Scientist: The target is a Tilletia protein containing a coenzyme Q-binding COQ10 START domain: MKDFKYSPEELYNIVADVESYSSFLPNCLESRVVGPADPPHPTLTPRTVHLHADETQAVRRTGKAVRADLTVGFNAFKESYTSRVEMVPSRYVTATADTDSNPLFKHLYTEWSFHTASSNSSVPLSLFNPSSSASSTTTPSGSPPSPSSSHATRLEFTLEYAFRNPLYGMVASKAFDVMAGRMMHAFEERAIQLYGRR

The starting design is an 88-residue minibinder: MSALERLKEILKDYEIEYEEEGNIITLKARIEREDSTIDPRLEFERDPEDPDEFERAVLTVDVYFDNGSLFRTRELIPAEVVRLLLSL

Predicted complex (target, then binder):
Amino acid sequence: MKDFKYSPEELYNIVADVESYSSFLPNCLESRVVGPADPPHPTLTPRTVHLHADETQAVRRTGKAVRADLTVGFNAFKESYTSRVEMVPSRYVTATADTDSNPLFKHLYTEWSFHTASSNSSVPLSLFNPSSSASSTTTPSGSPPSPSSSHATRLEFTLEYAFRNPLYGMVASKAFDVMAGRMMHAFEERAIQLYGRR
Amino acid sequence: MSALERLKEILKDYEIEYEEEGNIITLKARIEREDSTIDPRLEFERDPEDPDEFERAVLTVDVYFDNGSLFRTRELIPAEVVRLLLSL
Repeated sequence: MKDFKYSPEELYNIVADVESYSSFLPNCLESRVVGPADPPHPTLTPRTVHLHADETQAVRRTGKAVRADLTVGFNAFKESYTSRVEMVPSRYVTATADTDSNPLFKHLYTEWSFHTASSNSSVPLSLFNPSSSASSTTTPSGSPPSPSSSHATRLEFTLEYAFRNPLYGMVASKAFDVMAGRMMHAFEERAIQLYGRR
Repeated sequence: MSALERLKEILKDYEIEYEEEGNIITLKARIEREDSTIDPRLEFERDPEDPDEFERAVLTVDVYFDNGSLFRTRELIPAEVVRLLLSL
């Protein structure tokens, strides 16, 4: 399996389009934006996404949030909930479900984060070696439209949950293992649909 | 018997390896596949007000793909469930 040959912004755009989830994500039956929400606060950003201090301005400048109704299905179970979806372009999308009255979940949180495939903190010397195939010789992609748009992105997805009935947790982990491969496949197919195979 | 003593008795009886760092006892099982790695871990978090009891457990499963992408699940297991499981 290769890096996603799409930029962090391109992959972010897929996830930020909340209303499209039901068309491509496994087990998402309905997805609808139902209203605006207060923008994210830089110092109160969810803790699983690490932001450097200089990234706080980006959250303040570009962060937005919506409320969305989602419906998920698992065999005979079908659950709907409203989430607060926070979005920071090219960096992350989080969804925090309102589970106060939800009969299945006590807690439900998701996070997508997008990282350049060259990794944060890649050795700078290896990036600047002029004789290296650092990027220029190893990516003769021949993409005519835009040379700077041929980045590779590492995608991270986190699902955090608690069931009100703990017996469901005993079986859910196996279902989520199967879902991991289906999610990555669905995401890749969506990227191809929107941006073309690369 | 405290929850902590019960846990350590179970781990000894079944010869289960664990790591202890601060208030967290971690059980690990790493599975290698040809194109992915699965890294499950179960963390028992001790109650800071009663260190012989647990505040919760967290089951984290990381699935790493060859492209470096990560699919992570974290199940939060509340104290009352941990106590029930350890009493069996």

What does the site look like?

Colleague: The binder strand running through Leu70, Arg72, Arg74 and Leu76 pairs with the target's strand from Leu155 to Tyr161. Binder Phe65 and Phe71 rest against a neighbouring target helix, around Ala180. All structures and binding outcomes here come from computation, not measurement. Mutations are always in the binder, and residues numbered above 100 are always the target's.

Scientist: Tell me whether leucine 70 to lysine, with glutamate 75 to proline, affects binding.

Colleague: It seems to: predicted binding weakens sharply, with no reliable docked arrangement. Leu70 makes backbone hydrogen bonds with Leu155 and Phe157, while Glu75 lies against Tyr161. Proline may distort the pairing strand, though lysine could share the blame.

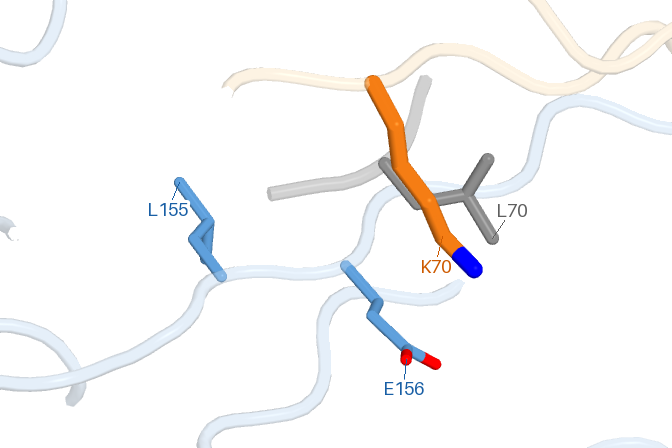
Leucine 70 to lysine, overlaid near Leu155 and Glu156, with the old side chain gray, the new one orange and target residues blue. Dashes in these pictures mark polar contacts in a single prediction; the text follows the consensus of the predictions, so the two can differ.

Scientist: Leucine 70 to glutamine plus phenylalanine 71 to histidine: good idea or bad?

Colleague: Bad; predicted binding plummets and placement is uncertain. Phe71 nestles against Phe157, Ala180 and Met183, a greasy patch that probably suits polar histidine poorly. Glutamine also replaces leucine's contact with Glu156.

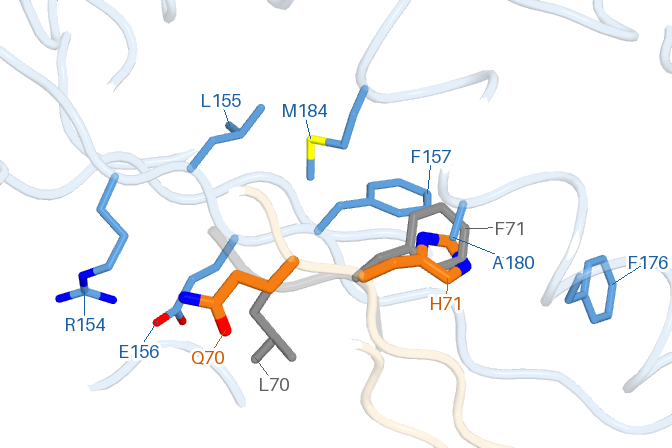
Leucine 70 to glutamine and phenylalanine 71 to histidine, overlaid near Glu156, Phe157 and Ala180.

Scientist: Is binding lower or higher after arginine 74 to leucine and leucine 76 to isoleucine?

Colleague: Much lower, as modelled, without a dependable complex. Leucine cannot replace Arg74's salt bridge to Glu160, and isoleucine branches differently where Leu76 meets His107 and Glu160. Either could matter.

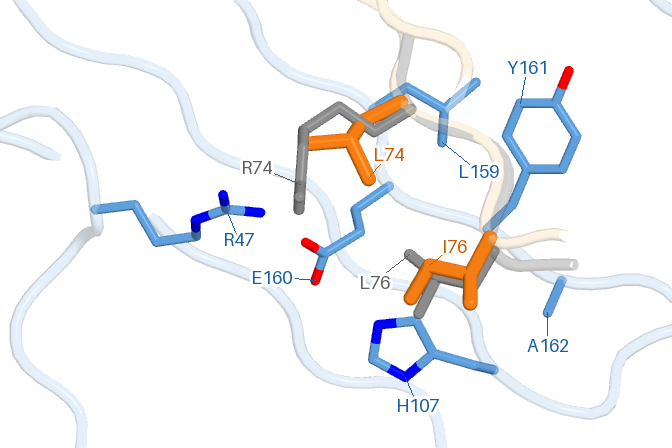
Arginine 74 to leucine and leucine 76 to isoleucine, near His107, Glu160 and Tyr161.

Scientist: Would you expect asparagine 67 to aspartate, with arginine 74 to tyrosine, to destabilise the complex?

Colleague: Yes, severely; the prediction finds no convincing fit. Tyrosine also forfeits the Glu160 salt bridge. Asn67 hydrogen-bonds to the backbone of the target's Lys2, and aspartate might be repelled by the target's adjacent Asp3.

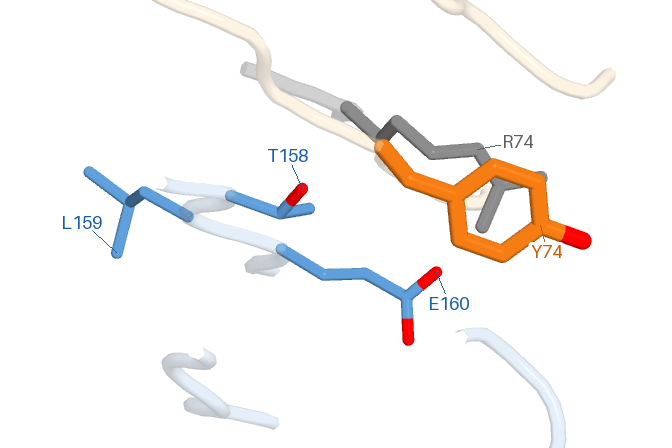
Arginine 74 to tyrosine, overlaid near Thr158, Leu159 and Glu160.

Scientist: Do serine 69 to asparagine and threonine 73 to arginine affect binding?

Colleague: They seem to: predicted binding improves greatly, and this becomes the working design. Thr73 lay against Leu159 and Phe176. The longer arginine still touches Phe176, hydrogen-bonds to Tyr161 and Ser173, and forms a salt bridge with Asp177. Asn69 keeps serine's bond to the Leu155 backbone and reaches the target's Phe4. Both may contribute.

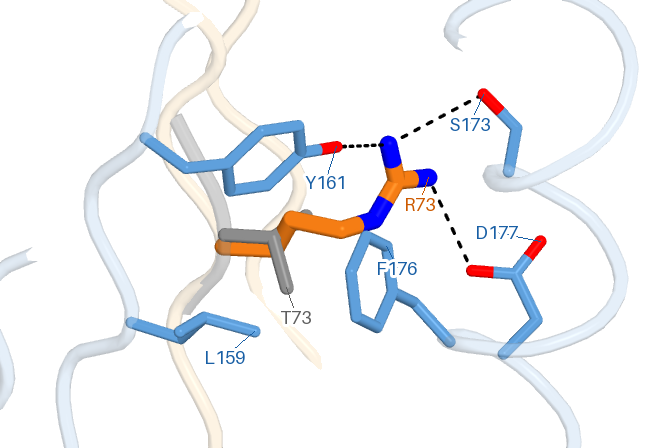
Threonine 73 to arginine, among Tyr161, Ser173, Phe176 and Asp177.

Scientist: Is phenylalanine 65 to tryptophan, with arginine 73 to lysine, a good idea?

Colleague: No, predicted affinity falls steeply. Phe65 covers Ala180, Gly181 and Met184, whereas tryptophan finds no lasting contact, perhaps because it is too bulky. Lysine keeps the Asp177 salt bridge but loses Phe176 and the hydrogen bond to Tyr161.

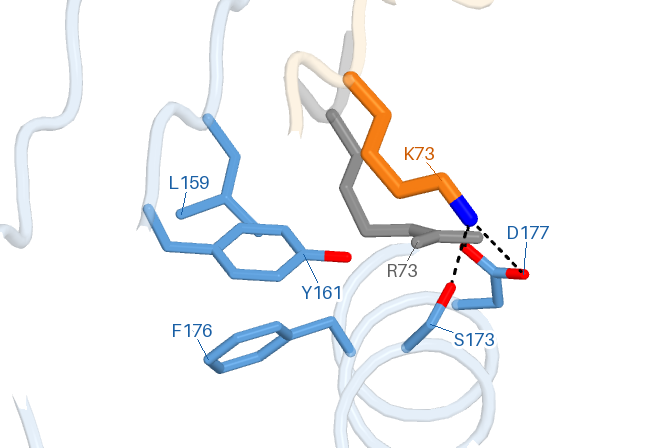
Arginine 73 to lysine, near Tyr161, Ser173, Phe176 and Asp177.

Scientist: Lower or higher binding after phenylalanine 65 to methionine and arginine 72 to tyrosine?

Colleague: Far lower in the prediction, which cannot place the binder reliably. Flexible methionine may cover the helix less well than a flat ring, and tyrosine removes a positive charge from the pairing strand beside Thr158.

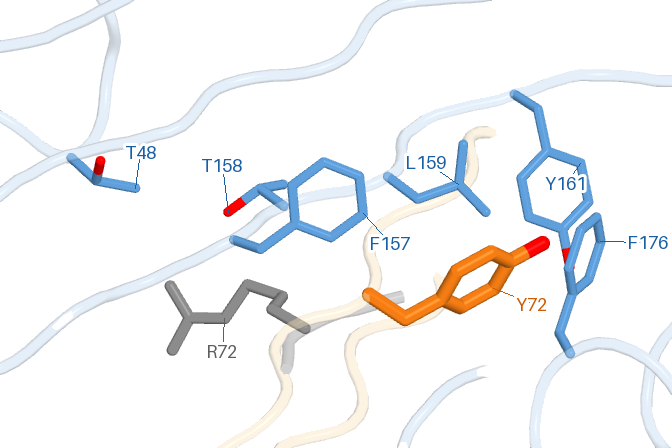
Arginine 72 to tyrosine, overlaid near Phe157, Thr158 and Leu159.

Scientist: Would aspartate 39 to isoleucine and valine 63 to tyrosine destabilise the complex?

Colleague: No, it is likely stabilised, and both join the working design. Val63 has no persistent contact by this round, while tyrosine reaches Ala180 and hydrogen-bonds to Asp177, although Arg73 loses its salt bridge there. Position 39 stays off the target, so the contacts don't reveal its share.

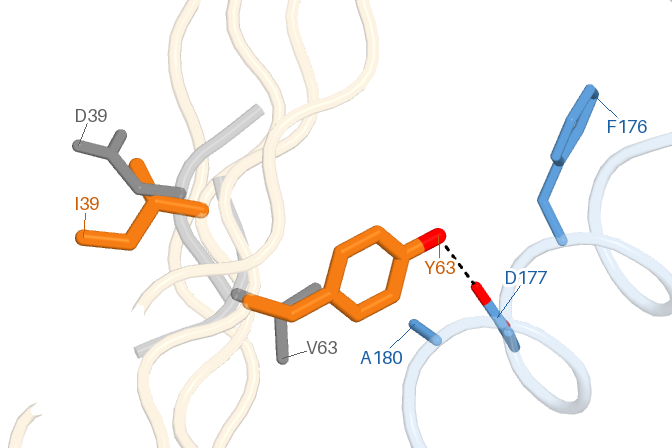
Valine 63 to tyrosine and aspartate 39 to isoleucine, with Phe176, Asp177 and Ala180.

Scientist: Tell me whether isoleucine 31 to arginine, with valine 81 to alanine, changes binding.

Colleague: It seems to: predicted binding improves, so both are carried forward. Ile31 had no stable target contact, but arginine forms a salt bridge with Asp177, and binder Arg33 gains a hydrogen bond to that residue's backbone. Alanine touches Pro166 as valine did. The new charge pairing is a plausible cause.

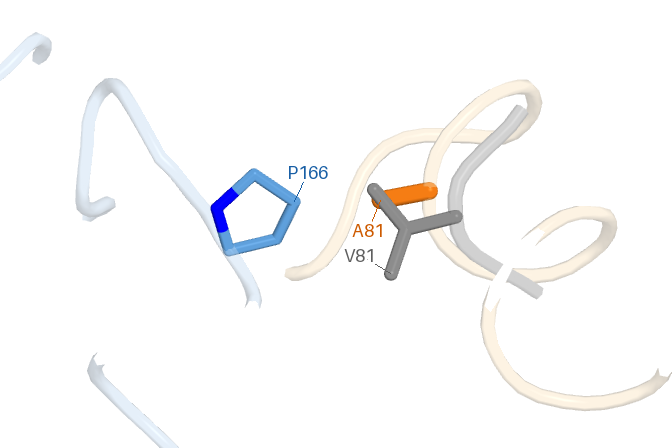
Valine 81 to alanine, beside Pro166.

Scientist: Arginine 72 to lysine plus arginine 74 to isoleucine: good or bad for binding?

Colleague: Bad; predicted binding drops heavily. In the working design these arginines pair with Glu156 and Glu160. Both salt bridges and their backbone bonds disappear as the binder shifts, taking Lys72 toward Ser173 and Phe176, and Ile74 toward Gly169. The arginines probably help keep the strands aligned.

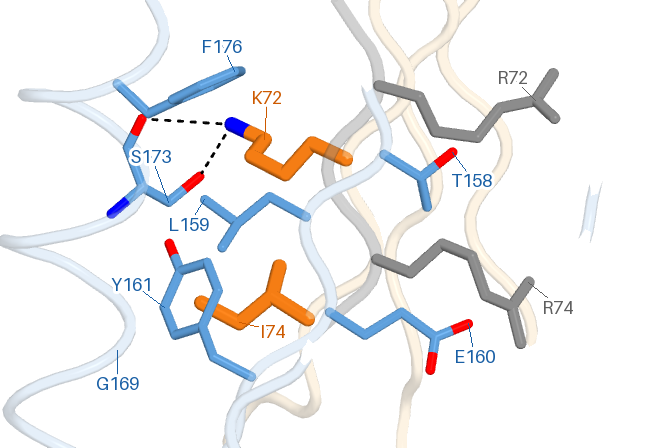
Arginine 72 to lysine and arginine 74 to isoleucine, near Glu160, Tyr161, Ser173 and Phe176.

Scientist: Is binding lower or higher with arginine 31 to lysine and leucine 70 to tryptophan?

Colleague: Much lower, by prediction, and the binder docks differently. Lys31 leaves Asp177 for the region around Asn129. Trp70 gives up leucine's backbone pairing and lies on the target's Arg47, Thr158 and Glu160. Keeping the charge at 31 isn't enough to preserve this interface.

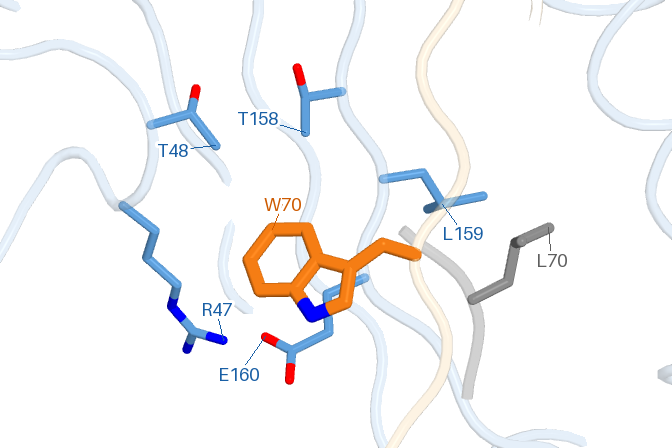
Leucine 70 to tryptophan near the target's Arg47, Thr158 and Glu160, with the earlier binder superimposed.

Scientist: Would you expect phenylalanine 71 to tyrosine and leucine 85 to phenylalanine to destabilise the complex?

Colleague: Yes, it is likely much less stable. The binder reorients, moving residue 71 from Phe157, Met179, Ala180 and Met184 to Tyr161 and Gly169. Burying a hydroxyl in that nonpolar patch may be costly. Phe85 also loses leucine's contact with Met170.

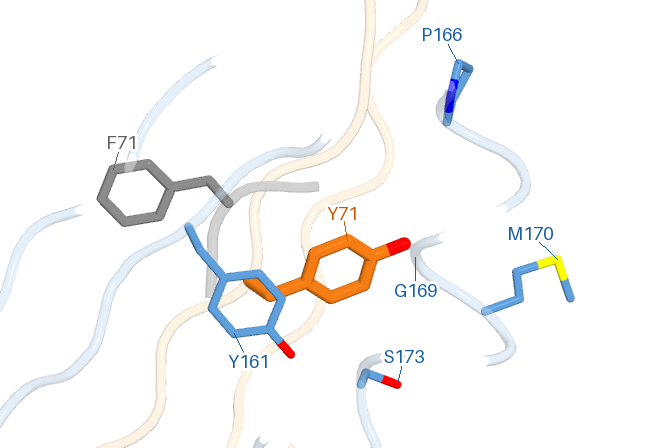
Phenylalanine 71 to tyrosine near Tyr161 and Gly169, with the earlier binder superimposed.

Scientist: Do glycine 68 to alanine and leucine 70 to valine affect binding?

Colleague: Apparently: predicted binding weakens and the docking changes. Val70 touches Glu160 instead of pairing with Leu155 and Phe157. Residue 68 goes from grazing Arg154 to grazing the area around Tyr161. Glycine may permit a backbone shape that alanine resists.

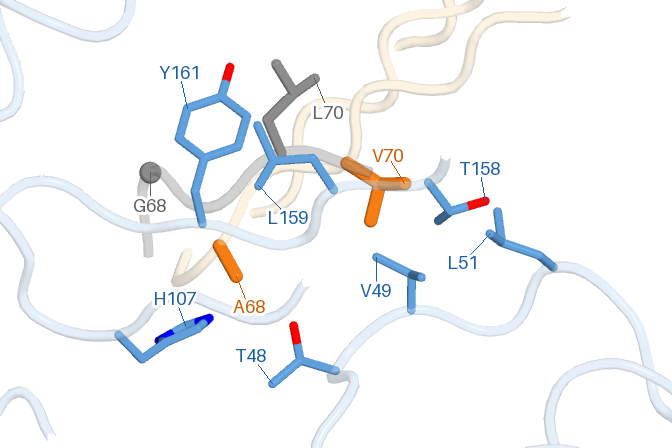
Glycine 68 to alanine and leucine 70 to valine near Thr158, Leu159 and Tyr161, with the earlier binder superimposed.

Scientist: Tyrosine 63 to leucine plus aspartate 66 to leucine: good idea or bad?

Colleague: Neither, really. Predicted binding holds steady, so the working design stays. Leu63 only brushes Asp177, losing tyrosine's hydrogen bond, and Arg31 and Arg33 let go too. Arg73 regains its salt bridge there, which may compensate. Position 66 remains peripheral.

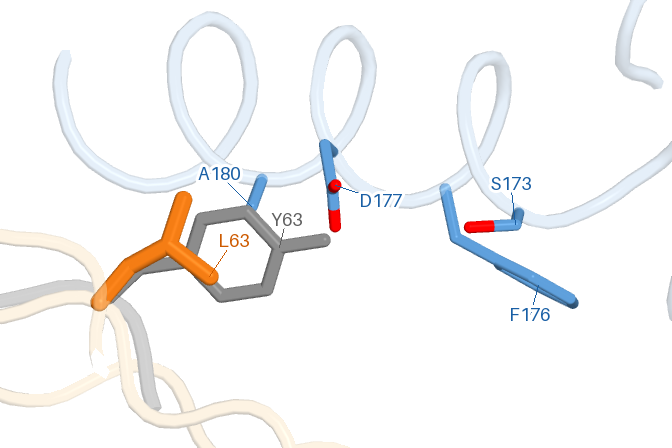
Tyrosine 63 to leucine, near Asp177 and Ala180.

Scientist: Lower or higher after isoleucine 38 to arginine and arginine 72 to phenylalanine?

Colleague: Predicted binding is lower. Ile38 hardly reached Asp177; arginine makes a salt bridge there, but Arg31 loses its own. The binder shifts, and Phe72 settles against Phe157, Phe176 and Met179. That packing probably doesn't repay the loss of Arg72's backbone bonds and Glu156 salt bridge.

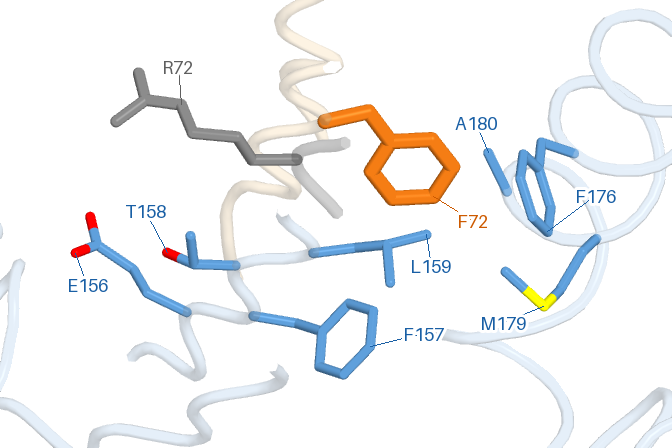
Arginine 72 to phenylalanine, among Glu156, Phe157, Phe176 and Met179.

Scientist: Would arginine 33 to tyrosine, with phenylalanine 65 to tryptophan, destabilise the complex?

Colleague: Yes, substantially, according to the prediction. The binder slips and neither new ring holds onto the target, so Arg33's bond to Asp177 and Phe65's packing are both gone. Tryptophan again looks ill-suited to 65, though it is never tested alone.

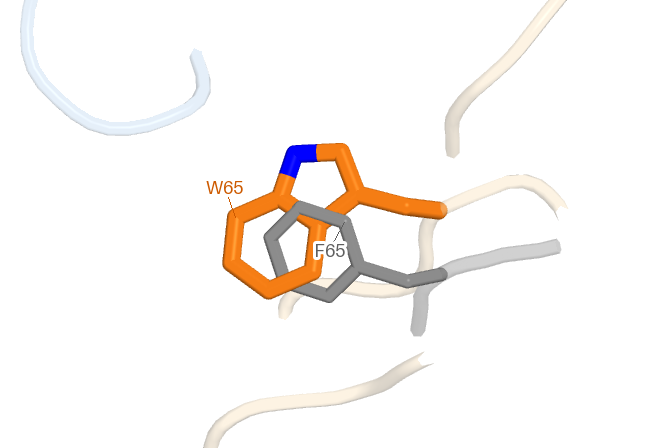
Phenylalanine 65 to tryptophan, with the earlier binder superimposed and no target residue close enough to show.

Scientist: Tell me whether arginine 6 to lysine and isoleucine 16 to leucine affect binding.

Colleague: They don't appear to; predicted binding is about the same, and neither is kept. Both are conservative swaps without sustained target contact before or after.

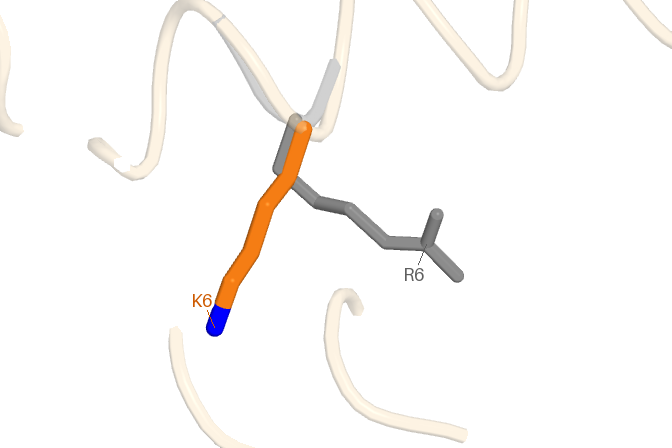
Arginine 6 to lysine, with no target residue close enough to show.

Scientist: Which design comes out best?

Colleague: The one combining Arg31, Ile39, Tyr63, Asn69, Arg73 and Ala81. It has a confidently modelled interface and is predicted to bind far better than the start: MSALERLKEILKDYEIEYEEEGNIITLKARREREDSTIIPRLEFERDPEDPDEFERAVLTVDYYFDNGNLFRRRELIPAEAVRLLLSL

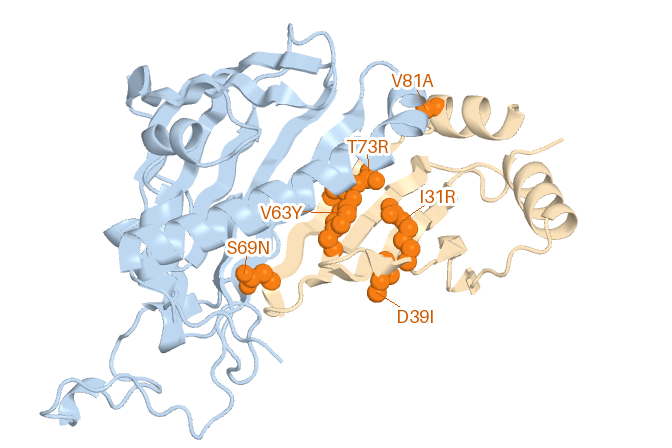
The final complex, with the target pale blue, the binder pale orange and side chains that differ from the start as orange spheres.

Scientist: So what does this target want from a binder?

Colleague: The predictions favor a strand aligned with Leu155 to Tyr161 through binder positions 70, 72, 74 and 76. That goes with leucine at 70 and 76, and arginines at 72 and 74 facing Glu156 and Glu160. Phenylalanines at 65 and 71 suit the nonpolar surface around Ala180 and Met184. Arg73 beside Tyr161 and Phe176, together with Asn69, accompanies the largest gain. Asp177 seems to want a positive partner, supplied by Arg31 or Arg73, while Tyr63 can be replaced when Arg73 fills that role.

The predictions disfavor proline in the pairing strand, uncharged replacements at 72 or 74, polar rings at 71, tryptophan or methionine at 65, and every substitute tried for Leu70. Since the mutations come in pairs, each single-position preference remains an inference.